# Designing a minibinder against hedgehog ferritin

The target is ferritin from Erinaceus europaeus.

Target sequence: MFFAIWKEIEDAKSLQFQALNTYSSLGLKLLEDADSLEEAGLFFCELSEEKQEGYFYLLELQKFCYLYFFNEPSEPDPDVPSWEGLSEAMEFAIELEKRLKQAVRILCHTAFLCGYSKVYDLLMNHLMEKEDEVVEQMQAHMGTVRSLAAQQEQGQHF

Starting binder: MSELEIIKKFASESGFNFDDEEIFELVDQIYDLKDNSEYNEETSEKLDELLDQLDEAIAKAIQ

Backbone model:
Amino acid sequence: MFFAIWKEIEDAKSLQFQALNTYSSLGLKLLEDADSLEEAGLFFCELSEEKQEGYFYLLELQKFCYLYFFNEPSEPDPDVPSWEGLSEAMEFAIELEKRLKQAVRILCHTAFLCGYSKVYDLLMNHLMEKEDEVVEQMQAHMGTVRSLAAQQEQGQHF
Amino acid sequence: MSELEIIKKFASESGFNFDDEEIFELVDQIYDLKDNSEYNEETSEKLDELLDQLDEAIAKAIQ
């Protein structure tokens, strides 16, 4: 039944895992660096928890498929990139979220076109909800980080 | 069997008779881009464009 979408589930799951680790690391870093970044830090920590829920949801879906198709889910790469600054980290996070949105869109389209309508409905409700809002919120928080950096540079001689 | 061939088979068996060439061309392009291109801003923007076109093509075919 779900064999046709296995690769798409794997791709989305891998990006969910990368996202939950990246956003947790970024959230903690933002909380550490400045009180003015506390709102951004809490946002990324909460977003990391949402990505963790999505990761486990896709893993449970694969375990269901495994019982029917005898495929084993791959273990994802735990690698979290290092960055030279908060602005670079924020840009990476925004691009990661966009890449994740694309992977989930492809998964949803594949499920729909294969006639897996119940799977499609569940994916839309659990993974696609609020994705446009998330990227806008990430961009707003990046604006906050950039504004702080600009103020620090101007303050050096003034 | 490629994912495109699998999708075409299930679509045919599910009665998607009116979503023939346009939908399958878009799916082929999406999977080709996803599987055979480096992820960067150019390929990401092209992928979004193809996914938007696929959304429209599916919506039209369902009418």

All structures and effects on binding described here are computational predictions, not measurements.

## Trial 1: S44R

Problem: What happens when S44, in the binder's third helix, becomes a long, positively charged arginine?

Solution: Affinity is expected to stay about the same, so S44 remains. Serine hydrogen-bonds to target Q102. Arginine keeps a backbone hydrogen bond there and forms a salt bridge with target E95, but also lies against the positive target K98. Binder I30 and L47 lose their packing on target I106, so gains and losses may cancel.

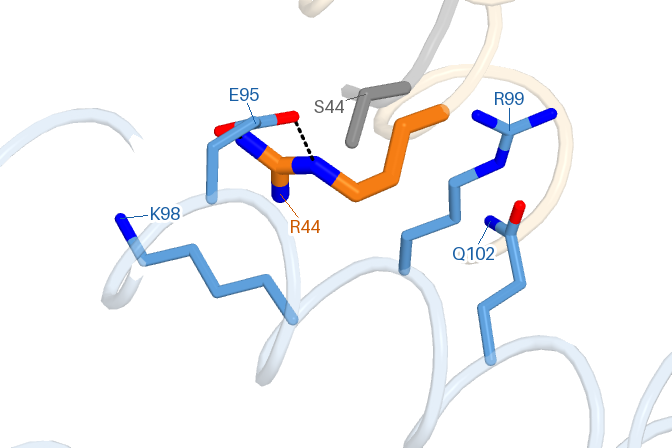
S44R near target E95, K98, R99 and Q102, with the old side chain gray, the new one orange and target residues blue. Here and below, any dashes link polar atoms that lie close in one sampled model; a bond that most other predictions lack is treated as absent in the text.

## Trial 2: I6E

Problem: How does the binder's first helix respond to glutamate in place of I6?

Solution: I6E is expected to enhance affinity and is carried forward. Isoleucine packs on target A4. Glutamate lies along target M1, F3 and A4 and hydrogen-bonds to the backbone of F2, F3 and A4. Backbone NH groups are exposed where a helix begins, so the carboxylate probably caps this target helix. Binder E3 also gains a salt bridge with target K7.

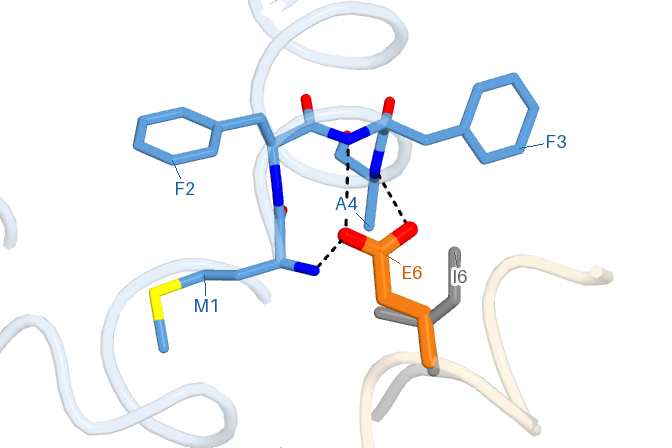
I6E beside target M1, F2, F3 and A4.

## Trial 3: V27E

Problem: What does glutamate do in place of V27, in the binder's second helix?

Solution: It is expected to reduce affinity sharply, and V27 stays. Valine only grazes target L113, whereas glutamate presses against it. The binder shifts, and its first helix picks up contacts with target L61 and L122. A charge beside a hydrophobic leucine is probably costly to shield from water.

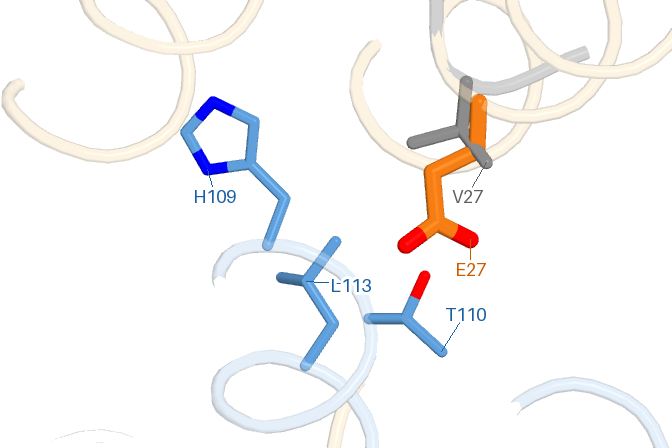
V27E with target H109, T110 and L113.

## Trial 4: V27N

Problem: What about an uncharged asparagine at the same binder position?

Solution: V27N, too, is expected to reduce affinity greatly and is dropped. Asparagine rests on target L113, while binder E3 loses its packing on target F3, A4 and K7. Both replacements for valine are polar, which suggests that polarity here is the trouble, with or without charge.

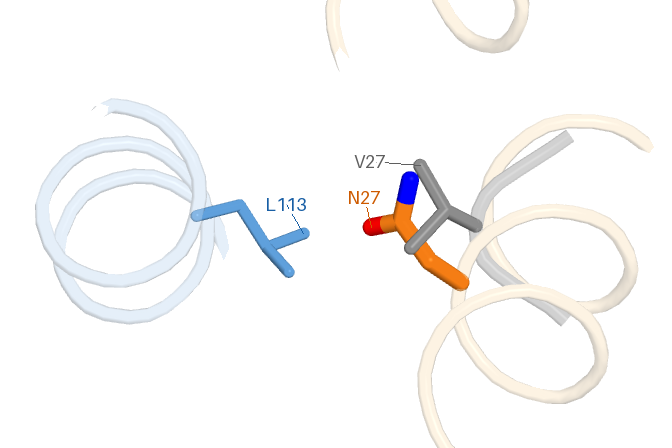
V27N next to target L113.

## Trial 5: F18M

Problem: How does methionine compare with F18, in the loop after the binder's first helix?

Solution: The mutation is expected to reduce affinity, so F18 is kept. Its ring sits against target F112 and L113, while methionine makes no lasting contact with the target. A broad, rigid ring probably covers this hydrophobic patch better than a flexible chain.

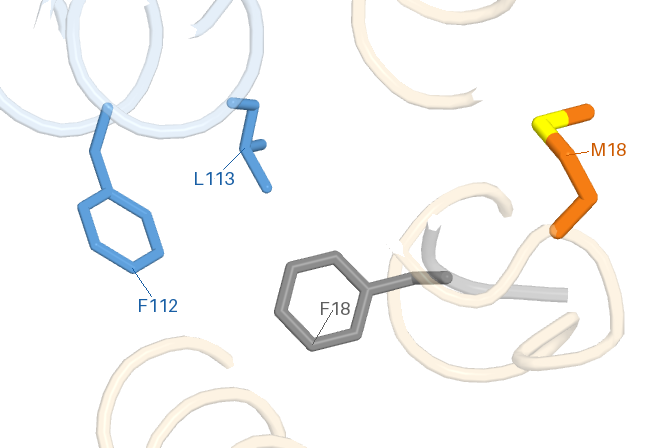
F18M with target F112 and L113.

## Trial 6: Y39I

Problem: What follows if Y39, in the loop between the binder's second and third helices, becomes isoleucine?

Solution: Y39I is expected to reduce affinity substantially and is set aside. Both residues pack on target R99, so the contacts do not explain the result. One possibility is that a flat aromatic ring suits arginine better than a branched aliphatic group does.

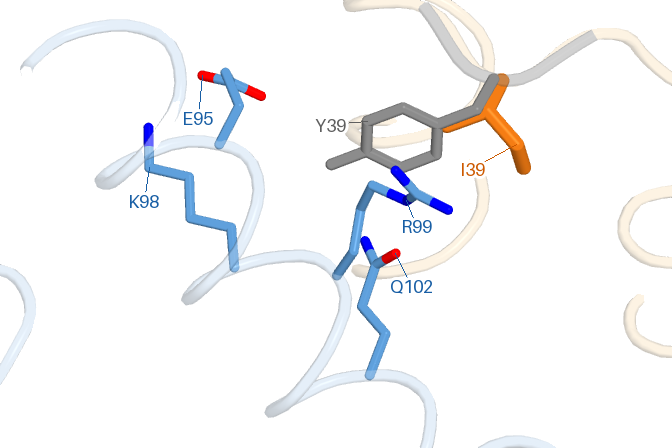
Y39I among target E95, K98, R99 and Q102.

## Trial 7: I7V

Problem: What is the effect of shortening I7, in the binder's first helix, to valine?

Solution: This mutation is expected to enhance affinity, and it joins I6E in the best design so far. Valine touches target L113 and C114 just as isoleucine does, and binder E6 loses its packing on target A4. Nothing there accounts for the gain, though a smaller side chain may fit more comfortably.

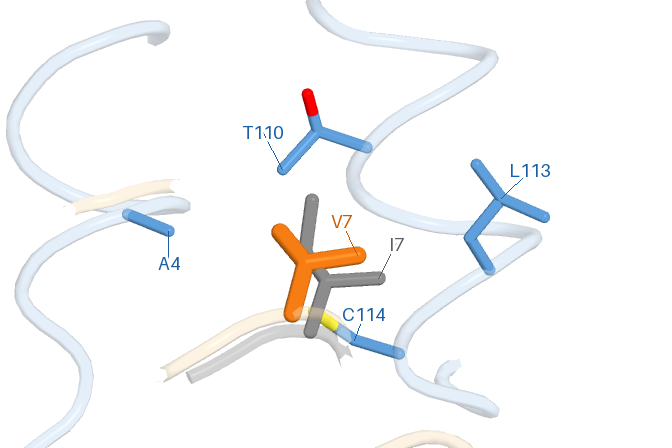
I7V with target A4, T110, L113 and C114.

## Trial 8: F10M

Problem: How does the design fare with methionine replacing F10 in the binder's first helix?

Solution: Affinity is expected to be greatly reduced, so F10 stays. Either side chain contacts target F2 and C114, but with methionine, binder E6 loses its hydrogen bond to the backbone of target A4. The ring may both pair well with F2 and steady the nearby helix cap.

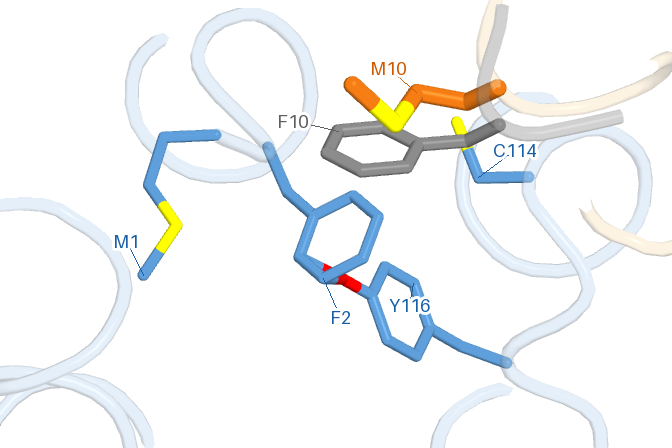
F10M near target M1, F2, C114 and Y116.

## Trial 9: L47E

Problem: What happens when L47, in the binder's third helix, becomes glutamate?

Solution: L47E is expected to reduce affinity severely and is discarded. Leucine nestles against target Q102 and I106. With glutamate, the binder cannot be placed reliably, so its new contacts are unknown. Putting a charge against I106 is a plausible cause.

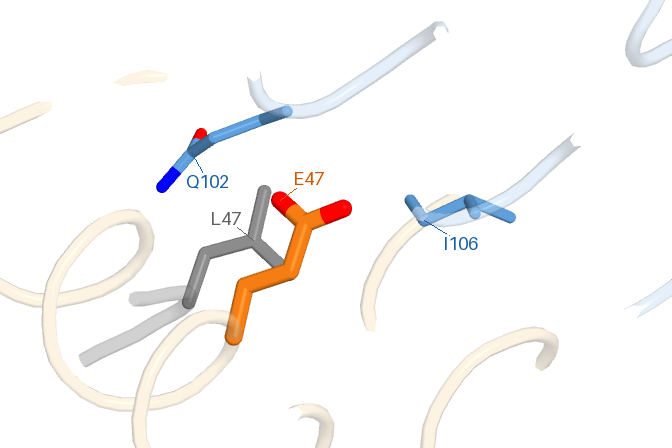
L47E with target Q102 and I106.

## Trial 10: A11S

Problem: What does adding a hydroxyl to A11, in the binder's first helix, do?

Solution: Serine is expected to enhance affinity, and the best design so far now carries I6E, I7V and A11S. Alanine only brushes target L113 and C114, while serine hydrogen-bonds to the backbone of L113. This is near the end of a target helix, where carbonyls often lack partners, so a small donor probably fits well.

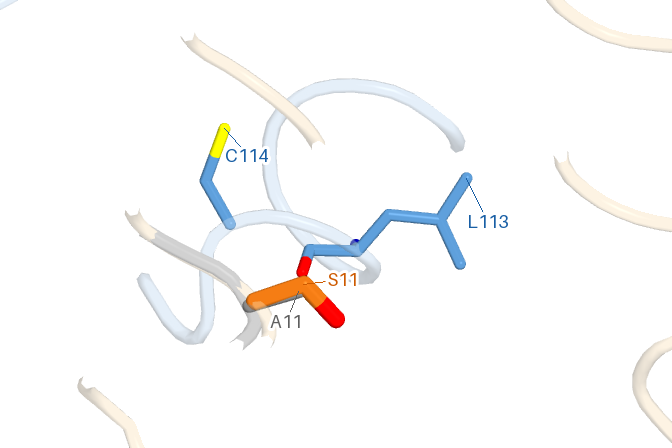
A11S beside target L113 and C114.

## Trial 11: E6P

Problem: How does proline compare with the glutamate now at binder position 6?

Solution: Proline is expected to reduce affinity drastically, so E6 is retained. Glutamate packs on target F2 and F3 and hydrogen-bonds to the backbone of F3 and A4. Proline holds no steady contact, and the binder moves, bringing its V7 against target Y68. Losing the cap probably matters, and proline may also distort the binder's helix.

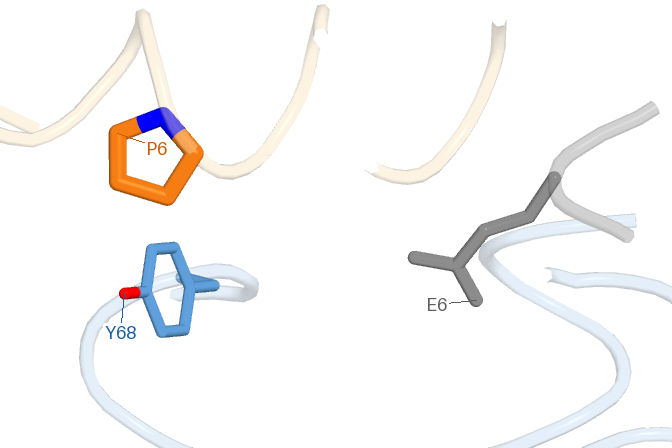
E6P with target Y68, the old binder laid onto the new pose.

## Trial 12: E3I

Problem: What comes of exchanging E3, near the binder's N-terminus, for isoleucine?

Solution: E3I is expected to reduce affinity markedly and is not kept. Glutamate lies against target A4 and forms a salt bridge with target K7, despite the like charge of target E8 nearby. Isoleucine merely packs on K7. The salt bridge appears to be worth more than relief from that repulsion.

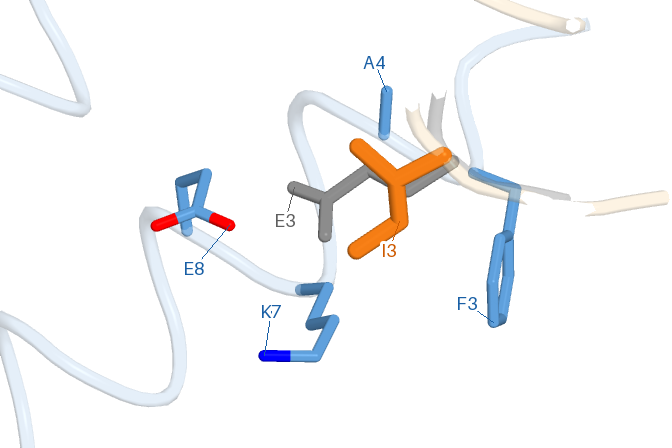
E3I with target F3, A4, K7 and E8.

## Trial 13: K34V

Problem: What if K34, in the binder's second helix, becomes valine?

Solution: Affinity is expected to be much reduced, and K34 remains. Although close to the positive target K7, lysine forms salt bridges with target E8 and D11 and lays its chain on target I106. Valine scarcely reaches K7 or I106, and binder E3 also loses its salt bridge with K7. The site seems to need both length and positive charge.

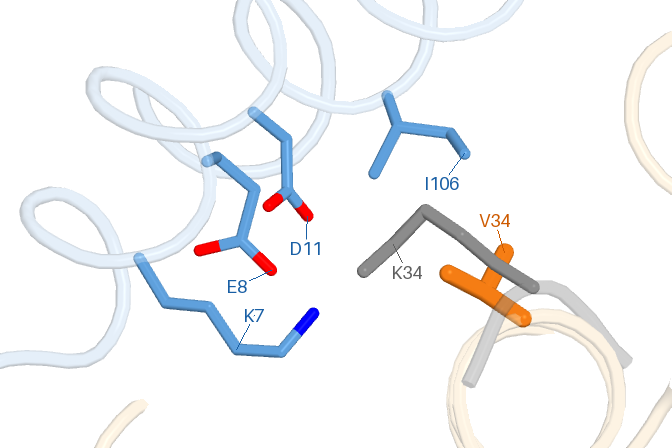
K34V among target K7, E8, D11 and I106.

## Trial 14: L51A

Problem: How does the binder's third helix respond when L51 becomes alanine?

Solution: L51A is expected to reduce affinity, so leucine stays. It spans target Q102, R105 and I106, whereas alanine touches only R105. Binder L47 also loses contact with I106, suggesting that these leucines support each other's packing.

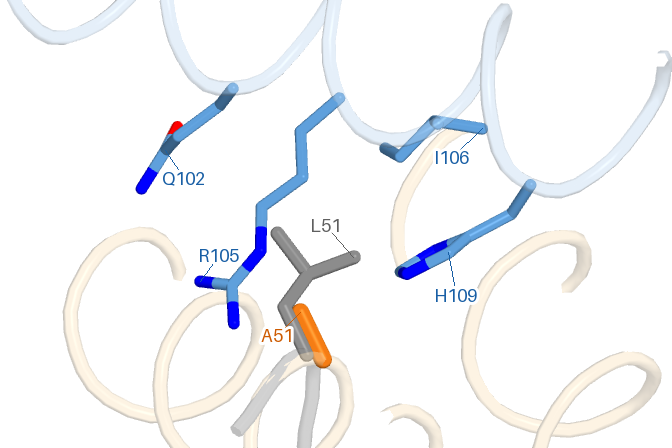
L51A with target Q102, R105, I106 and H109.

## Trial 15: L54I

Problem: What changes when L54, in the binder's third helix, becomes its isomer isoleucine?

Solution: The swap is expected to reduce affinity and is left behind. Both side chains rest on target H109, and the contacts offer no clear reason. Isoleucine branches closer to the backbone, which may suit the helix or the local packing less well.

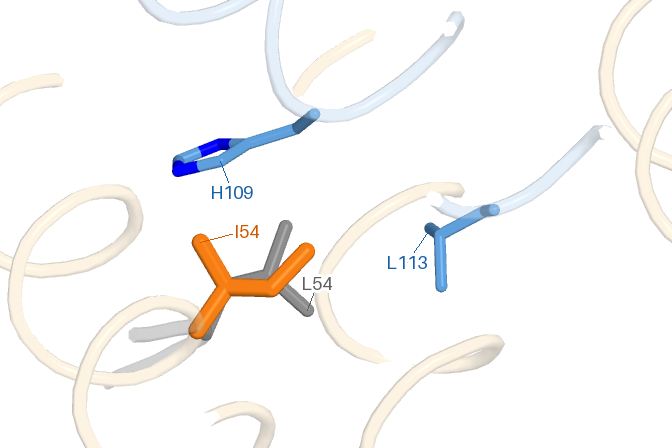
L54I near target H109 and L113.

## Trial 16: I62L

Problem: What does leucine do in place of I62, near the binder's C-terminus?

Solution: Affinity is expected to be essentially unchanged, so I62 stays. Isoleucine skims target F112 and leucine packs on it more fully, while binder E6 loses its packing on target F2. Extra contact at this edge appears to add little.

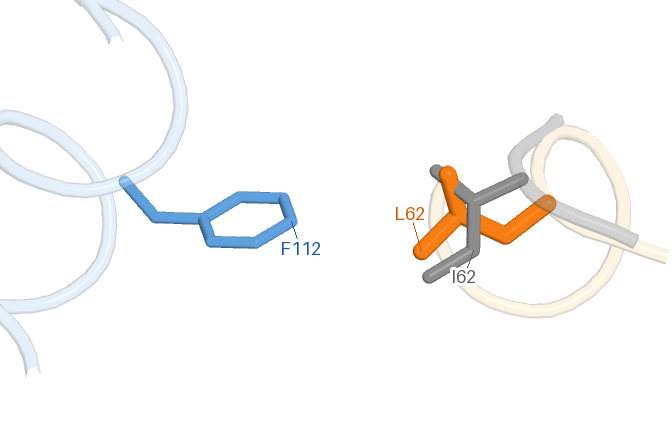
I62L beside target F112.

## The final design

The best design overall carries I6E, I7V and A11S. Its interface is confidently predicted, and together these mutations are expected to enhance affinity greatly over the starting binder.

Final binder: MSELEEVKKFSSESGFNFDDEEIFELVDQIYDLKDNSEYNEETSEKLDELLDQLDEAIAKAIQ

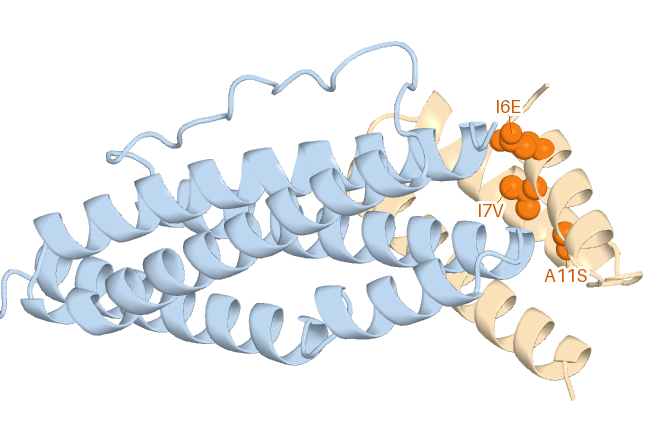
The whole final complex, with the target pale blue, the binder pale orange and the side chains that differ from the start as orange spheres.

## What this target wants from a binder

The predictions favor hydrophobic cover along the target helix running through I106, H109, L113 and C114. On the binder, that means leucines at 47, 51 and 54, valines at 7 and 27, and phenylalanines at 10 and 18. Tyrosine at binder position 39 is favored against target R99.

Polar groups are favored where they have specific partners. Binder E6 caps the target backbone at F3 and A4, and binder S11 reaches the backbone of target L113. Binder E3 pairs with target K7, and binder K34 with target E8 and D11. The model also shows binder D52 and D55 pairing with target R105, though no trial mutates them.

The predictions argue against polar side chains at binder position 27, a negative charge at 47, proline at 6 and alanine at 51. They also disfavor replacing the aromatic rings at 10, 18 and 39, or trading the charges at 3 and 34 for hydrophobic groups. The extra contacts tried at 44 and 62 bring no predicted benefit.